The surface this nanobody covers on its target, an FCD domain-containing protein from Clostridium, is built from helices. One helical stretch presents a strip of hydrophobic side chains flanked by charged ones, and a second adds an aspartate, an isoleucine, an arginine and a phenylalanine.

Target sequence: MNLYEMTKNEVLEMEYNKLNKQMQEIWNQQLKNPNGWTKTKFERVIAEHKVAIMDAIWTGKIIDDKVLNDYSDIQERFKKEIGENKNIKYKF

Starting nanobody: QVQLVESGGGSAQPGGSLRLSCAVSGSSYFPGLIGWFRQAPGKQRELVARINVLKGTTNYADSVKGRFTISRDNGWNTVYLQSNSLKPEDSAVYYCNVWVIPRGNLALGDYWGQGTQVTVSS

This is the structural model for those sequences.
């Protein structure tokens, strides 16, 4: 499943499941107030997800609204491209 | 917080080559999408080449495929556009652009350089 097809929560769950048990416990303890390594990991996962969505938009992919709704800055910045990609699909 | 400086523009003969460079500096950020755009007088700015920093994948405008190559150094301090087999229609101001996710607020950052002129004589 491509990152651009996943919601933010789905991506975070996928990254959580890659961790060993010890790191999963640290993750769970810090979920609401991440610090140190956990904060950096959360930020990296989110940044990578946003980049994957922008890359997909530029290459003509259609992004499900549930995915776009996680990131209003992408939605607003690429509103034209998002609409153009959908328009091509529905012309047929 | 991100600054971009293009260099390497100038004049070339048809069939010649130029190597454009984009020096990227500034505050801490996660890797993003880096691209080269160009704008000829009276035309809209168009994408020339783009690289996804994380995946390493590249994308090119059809008009430059096989002639232009985007690349980067190991630290992502400099991004290059190797422009071979130049044609008069490649004449334009070339801009470096980055889409980055800054640390701390994760809001999309959209930064542009001031541009470098490429002129291919006819």

Numbering runs sequentially along each chain, without an antibody scheme. All structures and binding changes here are computed predictions, not measurements.

In the starting model, the nanobody's CDR1 loop lays Phe30 and Leu33 along the first stretch, while Arg50 and Asn52 of CDR2 converge on target Asp55. CDR3 reaches across the site, from target Glu43 to Arg77. Each design below is made from the running best and compared with it.

For the Phe30Tyr variant, binding to the target is predicted to improve. The CDR1 phenylalanine rests against target Glu43, Arg44 and Ala47, and tyrosine keeps all of that while adding a hydrogen bond to Glu43. A ring with a polar tip plausibly suits this charged edge, though contacts also appear elsewhere, with target Trp58 and Phe92. This design becomes the running best.

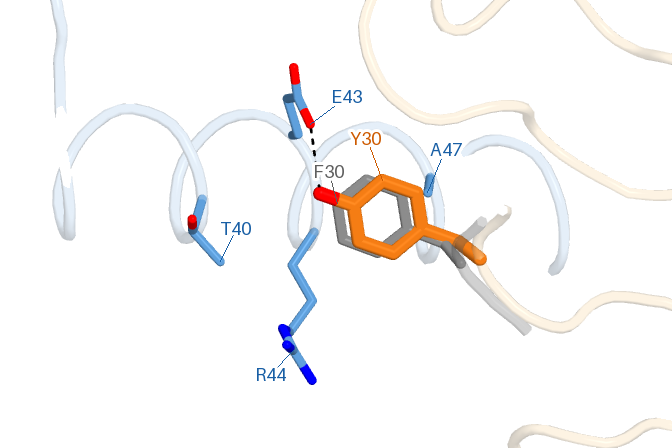
Phe30Tyr, with the old side chain in gray, the new one in orange, and target Thr40, Glu43, Arg44 and Ala47 in blue. Here and below, any dashes link polar atoms that lie close in one sampled model; the description keeps to bonds found in a majority of the models.

Following Leu33Ser, the modelled complex is about equally stable. Leucine in CDR1 covers target Val51, Met54, Asp55 and Trp58. Serine exchanges that packing for a hydrogen bond to Asp55, and the nanobody shifts on the surface. The polar gain may offset the hydrophobic loss. Leu33 stays.

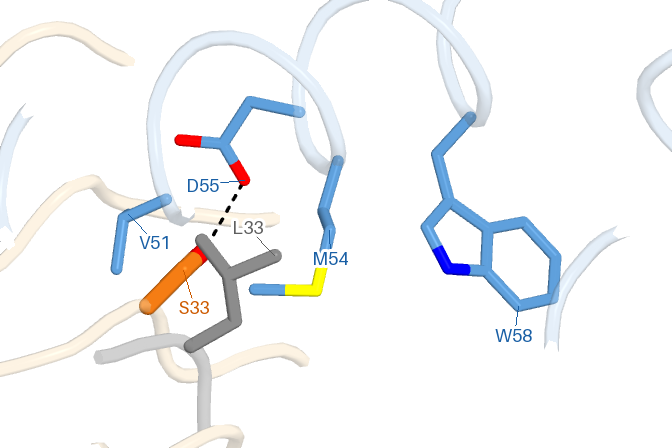
Leu33Ser beside target Val51, Met54, Asp55 and Trp58.

With Trp99Glu + Asp110Glu in place, the target is predicted to be engaged far better than by the running best. In CDR3, Trp99 lies against target Met54 and Trp58, whereas glutamate hydrogen-bonds to Trp58, touches Phe78 and forms a salt bridge with Arg77. Binder position 110 pairs with Arg77 both before and after. More polar surroundings may suit that arginine, but the two substitutions cannot be credited separately. Both are carried forward.

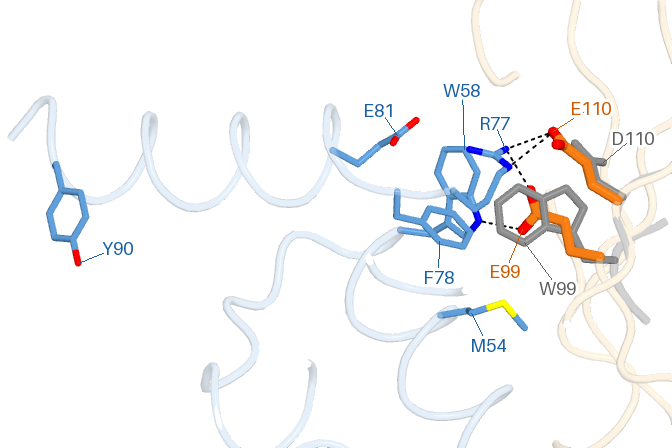
Trp99Glu + Asp110Glu among target Met54, Trp58, Arg77 and Phe78.

For the Leu54Val variant, computed binding is essentially unchanged. Shortening this CDR2 side chain moves its contact from target Glu48 to Val51, apparently an even trade. The running best keeps leucine.

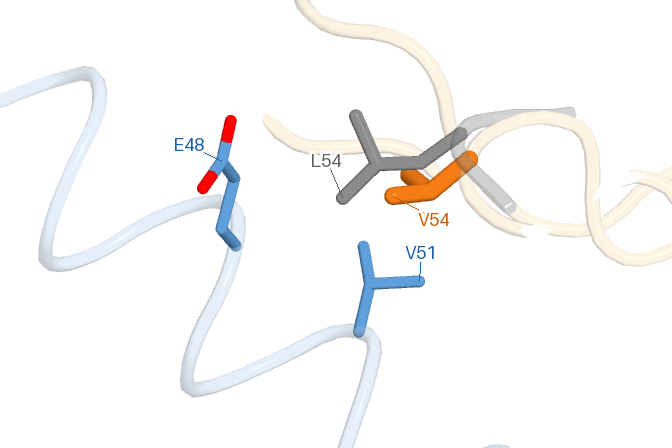
Leu54Val next to target Glu48 and Val51.

Following Leu108Ile, the complex is expected to be about as stable as before. Either isomer at this CDR3 position sits against target Met54, Asp73 and Arg77, with a backbone hydrogen bond to Asp73. Isoleucine also reaches target Ile74, to no clear benefit, and is not adopted.

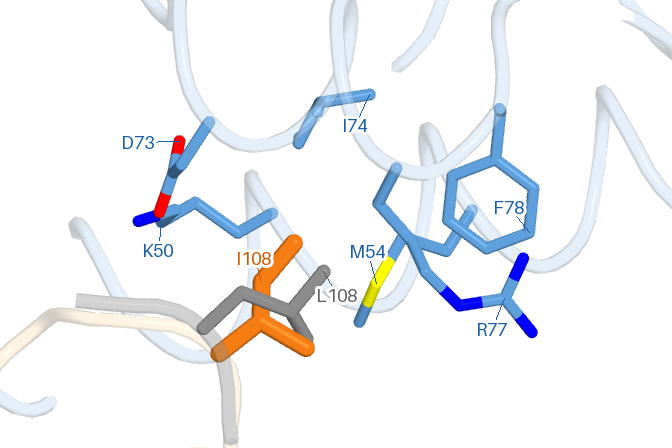
Leu108Ile with target Met54, Asp73, Ile74 and Arg77.

With Pro102Leu + Ala107Gly in place, the model has the target engaged better than by the running best. Direct contacts do not explain this: binder position 102 has no lasting partner, and 107 only grazes target Lys50 and Asp73, before and after. Removing proline and adding glycine both loosen a backbone, so CDR3 may settle differently. Nearby, binder Ile101 gains contact with target Val51 and binder Leu108 with target Ile74, although some other contacts go. The pair is kept.

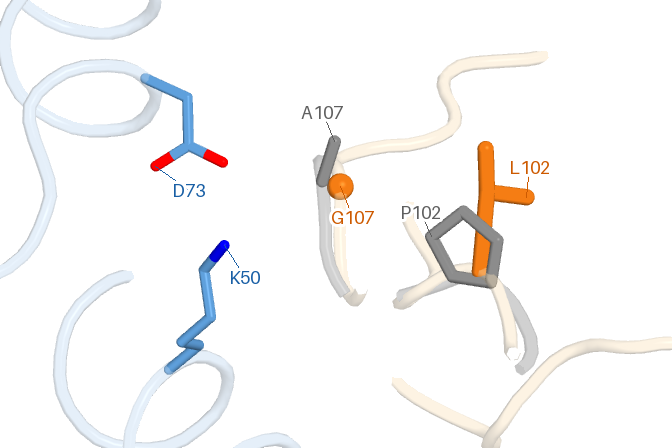
Pro102Leu + Ala107Gly, shown with target Lys50 and Asp73.

For the Arg103Lys variant, predicted binding stays about the same. The CDR3 arginine only brushes target Glu43, and lysine keeps the positive charge without finding a steady partner, so little seems to be at stake. The running best is unchanged.

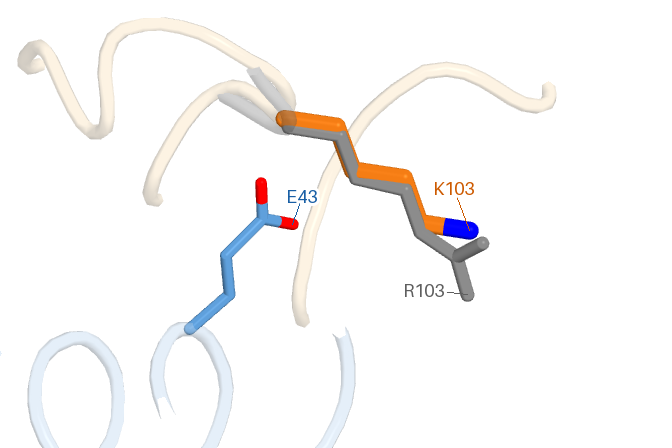
Arg103Lys, shown with target Glu43.

Following Arg103Lys + Leu106Phe, the modelled complex is far less stable. Binder Lys103 again has no steady contact. Phe106, like leucine, lies on target Glu43 and Ile46 and hydrogen-bonds through its backbone to target Lys50, so the contacts show no obvious fault. Since Arg103Lys alone makes little difference, suspicion falls on the phenylalanine, perhaps too bulky or rigid for this spot. Neither is kept.

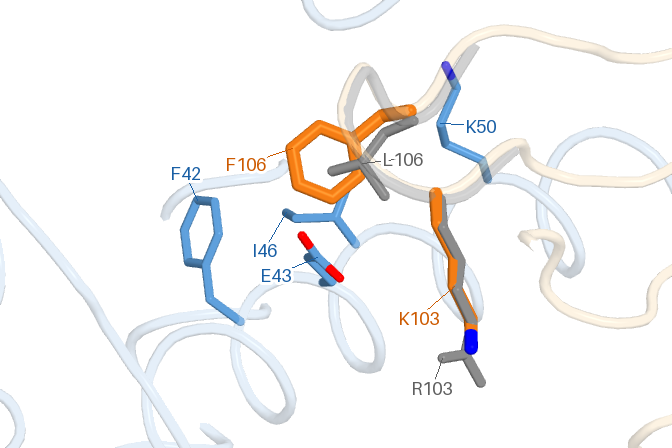
Arg103Lys + Leu106Phe with target Phe42, Glu43, Ile46 and Lys50.

With Tyr30Arg + Asn52Arg in place, predicted engagement is far worse than for the running best. Binder Arg52 replaces a hydrogen bond to target Asp55 with salt bridges to both Glu48 and Asp55, which looks attractive. Binder Arg30, however, loses the tyrosine's entire hold on target Glu43, Arg44 and Ala47. That loss may outweigh the new charge pairs, though either substitution could contribute. The design is set aside.

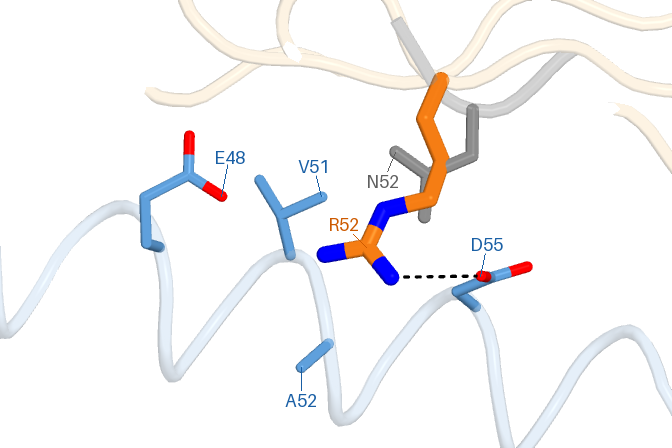
Asn52Arg beside target Glu48, Val51, Ala52 and Asp55.

For the Pro31Gln + Gly32Lys variant, binding is expected to deteriorate sharply. The original CDR1 residues merely skim target Val51, and the variant cannot be placed reliably on the target, so its contacts are unknown. Proline and glycine have unusual backbone preferences and may shape the loop that presents Tyr30. Both stay.

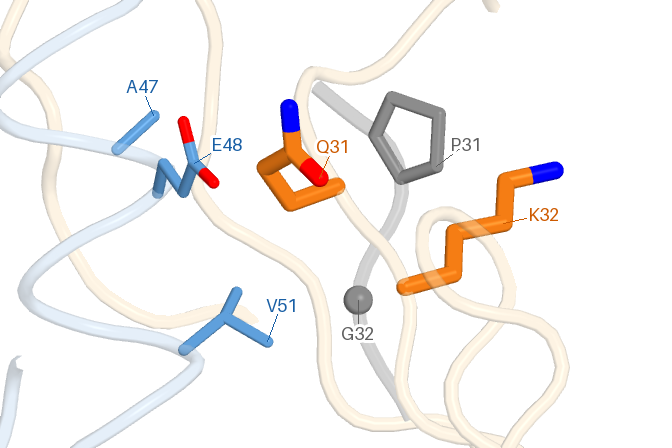
Pro31Gln + Gly32Lys with target Ala47, Glu48 and Val51.

Following Leu108Phe, the complex is computed to be about equally stable. The ring keeps leucine's contacts with target Met54, Asp73 and Arg77 and swaps Ile74 for Phe78, while its backbone hydrogen-bonds to Asp73. Binder Glu99 loses its salt bridge to target Arg77. There seems to be room for a larger hydrophobic group, but no net reward, and leucine remains.

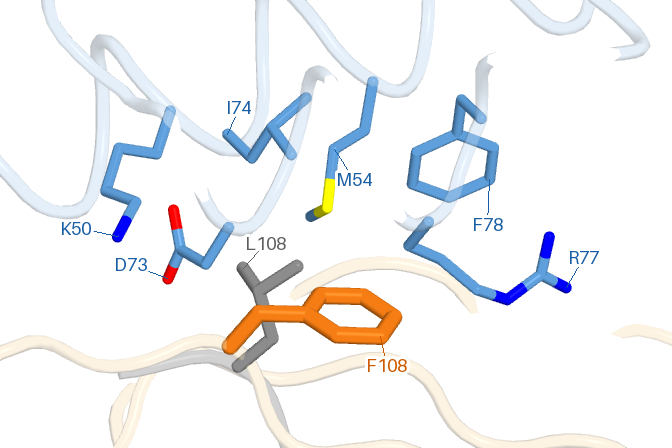
Leu108Phe among target Met54, Asp73, Ile74, Arg77 and Phe78.

With Tyr30Leu + Leu108Lys in place, the target is predicted to be engaged far worse than by the running best. No trustworthy arrangement emerges, leaving only the old contacts to reason from. Binder position 30 gives up the ring and hydroxyl that meet target Glu43, while 108 would bring a positive charge toward target Met54, Ile74 and Arg77. Either could be costly, and both are dropped.

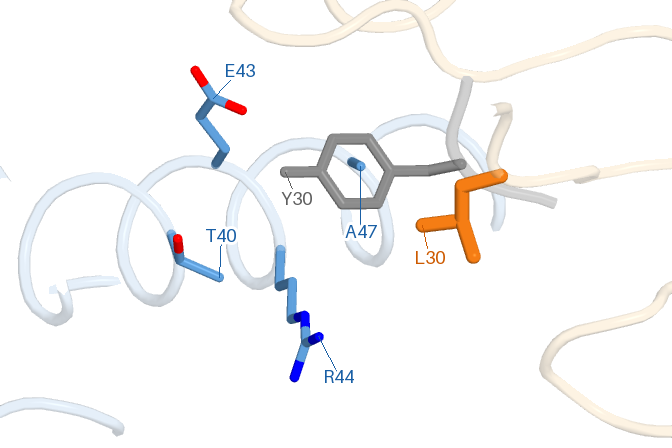
Tyr30Leu, with the variant overlaid on the earlier design's pose, beside target Thr40, Glu43, Arg44 and Ala47.

For the Leu54Val + Glu99Tyr variant, modelled binding holds roughly steady. Valine touches target Glu48 and Val51, as leucine now does. Binder Tyr99 trades glutamate's salt bridge with target Arg77 for a hydrogen bond, and leans on Met54 and Phe78 instead of Trp58. This suggests that a neutral polar group can stand in for the charge. The running best stands.

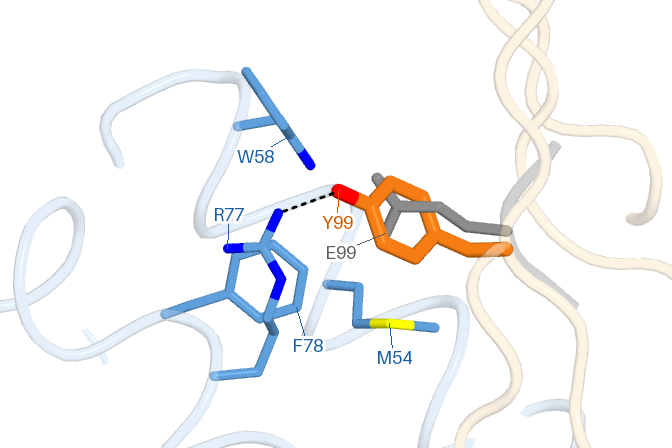
Glu99Tyr with target Met54, Trp58, Arg77 and Phe78.

Following Ile34Val + Lys55Thr + Arg103Lys + Leu108Ile, the predicted complex is more stable. The contacts offer little explanation. Binder residue 34 in CDR1 stays off the target, Thr55 in CDR2 just reaches target Asp55, and 103 still grazes target Glu43. Ile108 keeps leucine's partners, and binder Glu99 picks up target Met54. Arg103Lys and Leu108Ile are each about neutral in earlier designs, so the gain may come from the other two or from the combination. All four enter the running best.

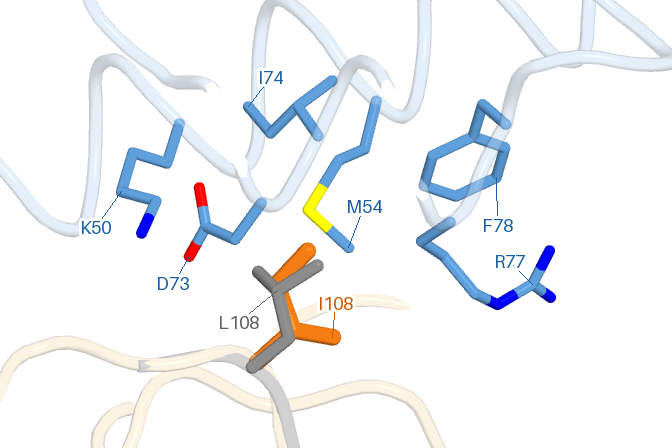
Leu108Ile amid target Lys50, Met54, Asp73, Ile74, Arg77 and Phe78.

With Arg50Thr + Asn52Arg + Ile108Tyr + Glu110Tyr in place, computed engagement falls far below that of the running best. In CDR2, the salt bridge to target Asp55 passes from position 50 to the new Arg52. In CDR3, Tyr108 hydrogen-bonds to target Arg77 but leaves Ile74, and Tyr110 rests on Arg77 without glutamate's charge pairing. The lost pairing and added bulk are plausible causes, though none is isolated. All four are discarded.

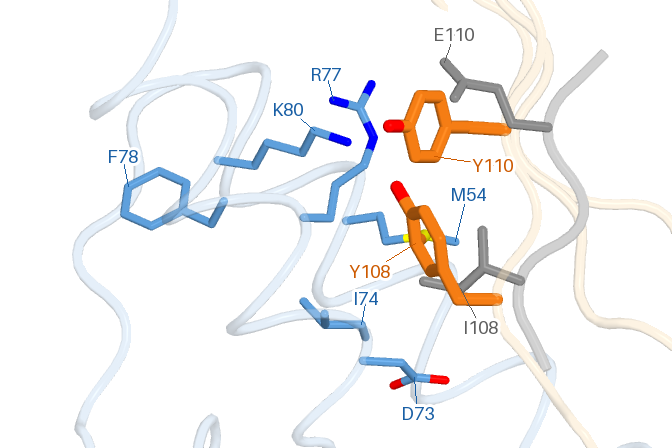
Ile108Tyr + Glu110Tyr near target Met54, Asp73, Ile74 and Arg77.

For the Ile101Phe + Leu106Ala variant, binding is predicted to weaken greatly. Binder Phe101 keeps target Lys50 and Val51 but meets Met54 in place of Ala47. Binder Ala106 loses leucine's packing against target Glu43 and Ile46, along with the backbone hydrogen bond to Lys50. Together they seem to loosen CDR3 from this end of the site, and neither is retained.

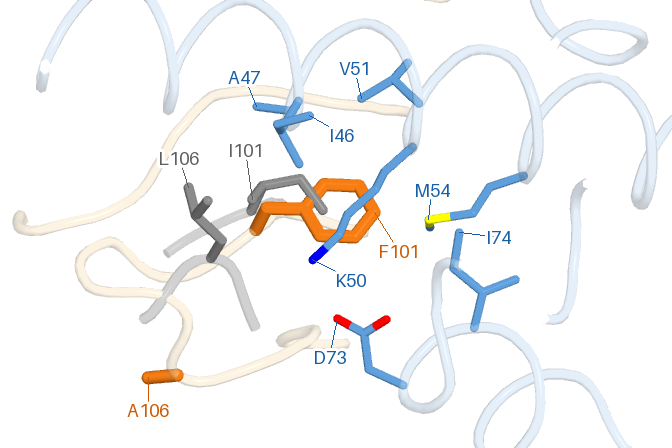
Ile101Phe + Leu106Ala with target Ile46, Ala47, Lys50, Val51 and Met54.

Following Tyr30Arg + Pro31Tyr + Asn52His + Glu99Leu, the modelled complex is less stable. Binder Arg30 loses the tyrosine's contacts and sits near the like charge of target Arg44, while binder Tyr31 covers target Arg44, Ala47 and Glu48. His52 leaves target Asp55 for Val51, and Leu99 touches target Trp58 and Phe78 without glutamate's polar bonds. The new packing may only partly repay the lost hydrogen bonds and salt bridge. Nothing is carried forward.

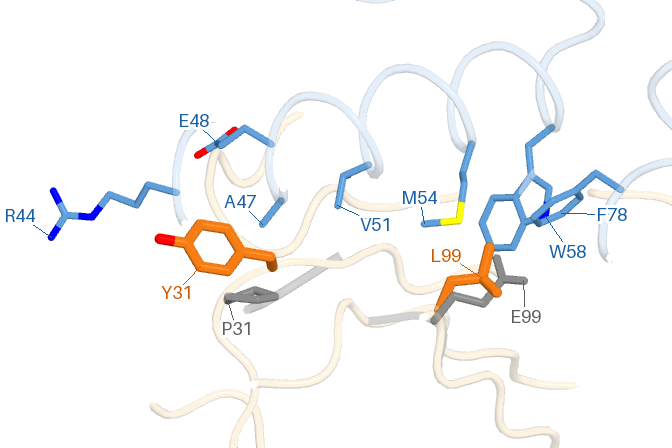
Pro31Tyr + Glu99Leu with target Arg44, Ala47, Glu48, Trp58 and Phe78.

With Tyr30His + Pro31Ala + Gly32Ala + Gly104Val in place, the target is expected to be engaged far worse than by the running best. Local contacts hardly account for it. In the binder, His30 reproduces tyrosine's interactions, Ala31 settles on target Ala47 and Val51, Ala32 still skims Val51, and Val104 loses only a faint touch on target Glu43. Replacing a proline and two glycines may distort the loops, which would fit binder Asn52 letting go of target Asp55. The design is not kept.

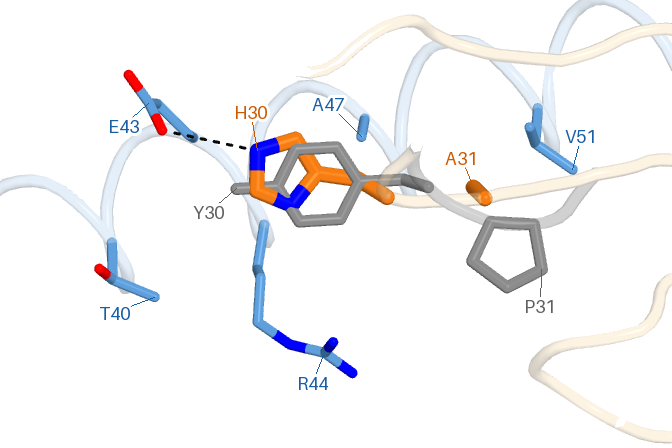
Tyr30His + Pro31Ala beside target Glu43, Arg44, Ala47 and Val51.

The best design overall carries Phe30Tyr + Ile34Val + Lys55Thr + Trp99Glu + Pro102Leu + Arg103Lys + Ala107Gly + Leu108Ile + Asp110Glu. It is predicted to bind far better than the starting nanobody, with a confidently modelled interface.

Its sequence: QVQLVESGGGSAQPGGSLRLSCAVSGSSYYPGLVGWFRQAPGKQRELVARINVLTGTTNYADSVKGRFTISRDNGWNTVYLQSNSLKPEDSAVYYCNVEVILKGNLGIGEYWGQGTQVTVSS

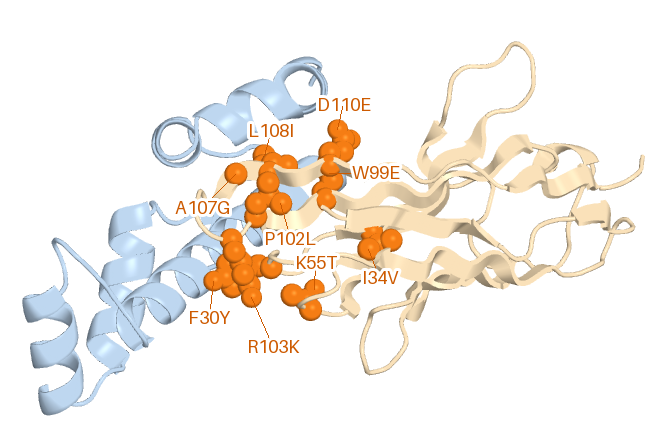
The whole final complex, with the target in pale blue, the binder in pale orange and side chains that differ from the start as orange spheres.

Against this target, the predictions favor hydrophobic side chains along the helices, with polar partners for target Glu43, Asp55 and Arg77. Tyrosine at binder position 30 supplies both packing and a hydrogen bond at Glu43. Binder Arg50 and Asn52 hold Asp55, and Glu99 and Glu110 pair with Arg77, although a hydrogen-bonding tyrosine also appears acceptable at 99. Binder Ile101, Leu106 and Ile108 provide much of the packing. Leucine is favored at 106, whereas 108 accepts leucine, isoleucine or phenylalanine. There is also latitude for serine at 33, valine at 54 and either arginine or lysine at 103.

The predictions argue against phenylalanine at binder position 106 and, on the weaker evidence of combined substitutions, against shrinking that residue, removing the ring at 30, placing arginine at 52 or lysine at 108, and giving up the acid at 110. They also favor leaving Pro31 and Gly32 alone: these hardly touch the target, yet every design that replaces either fares worse.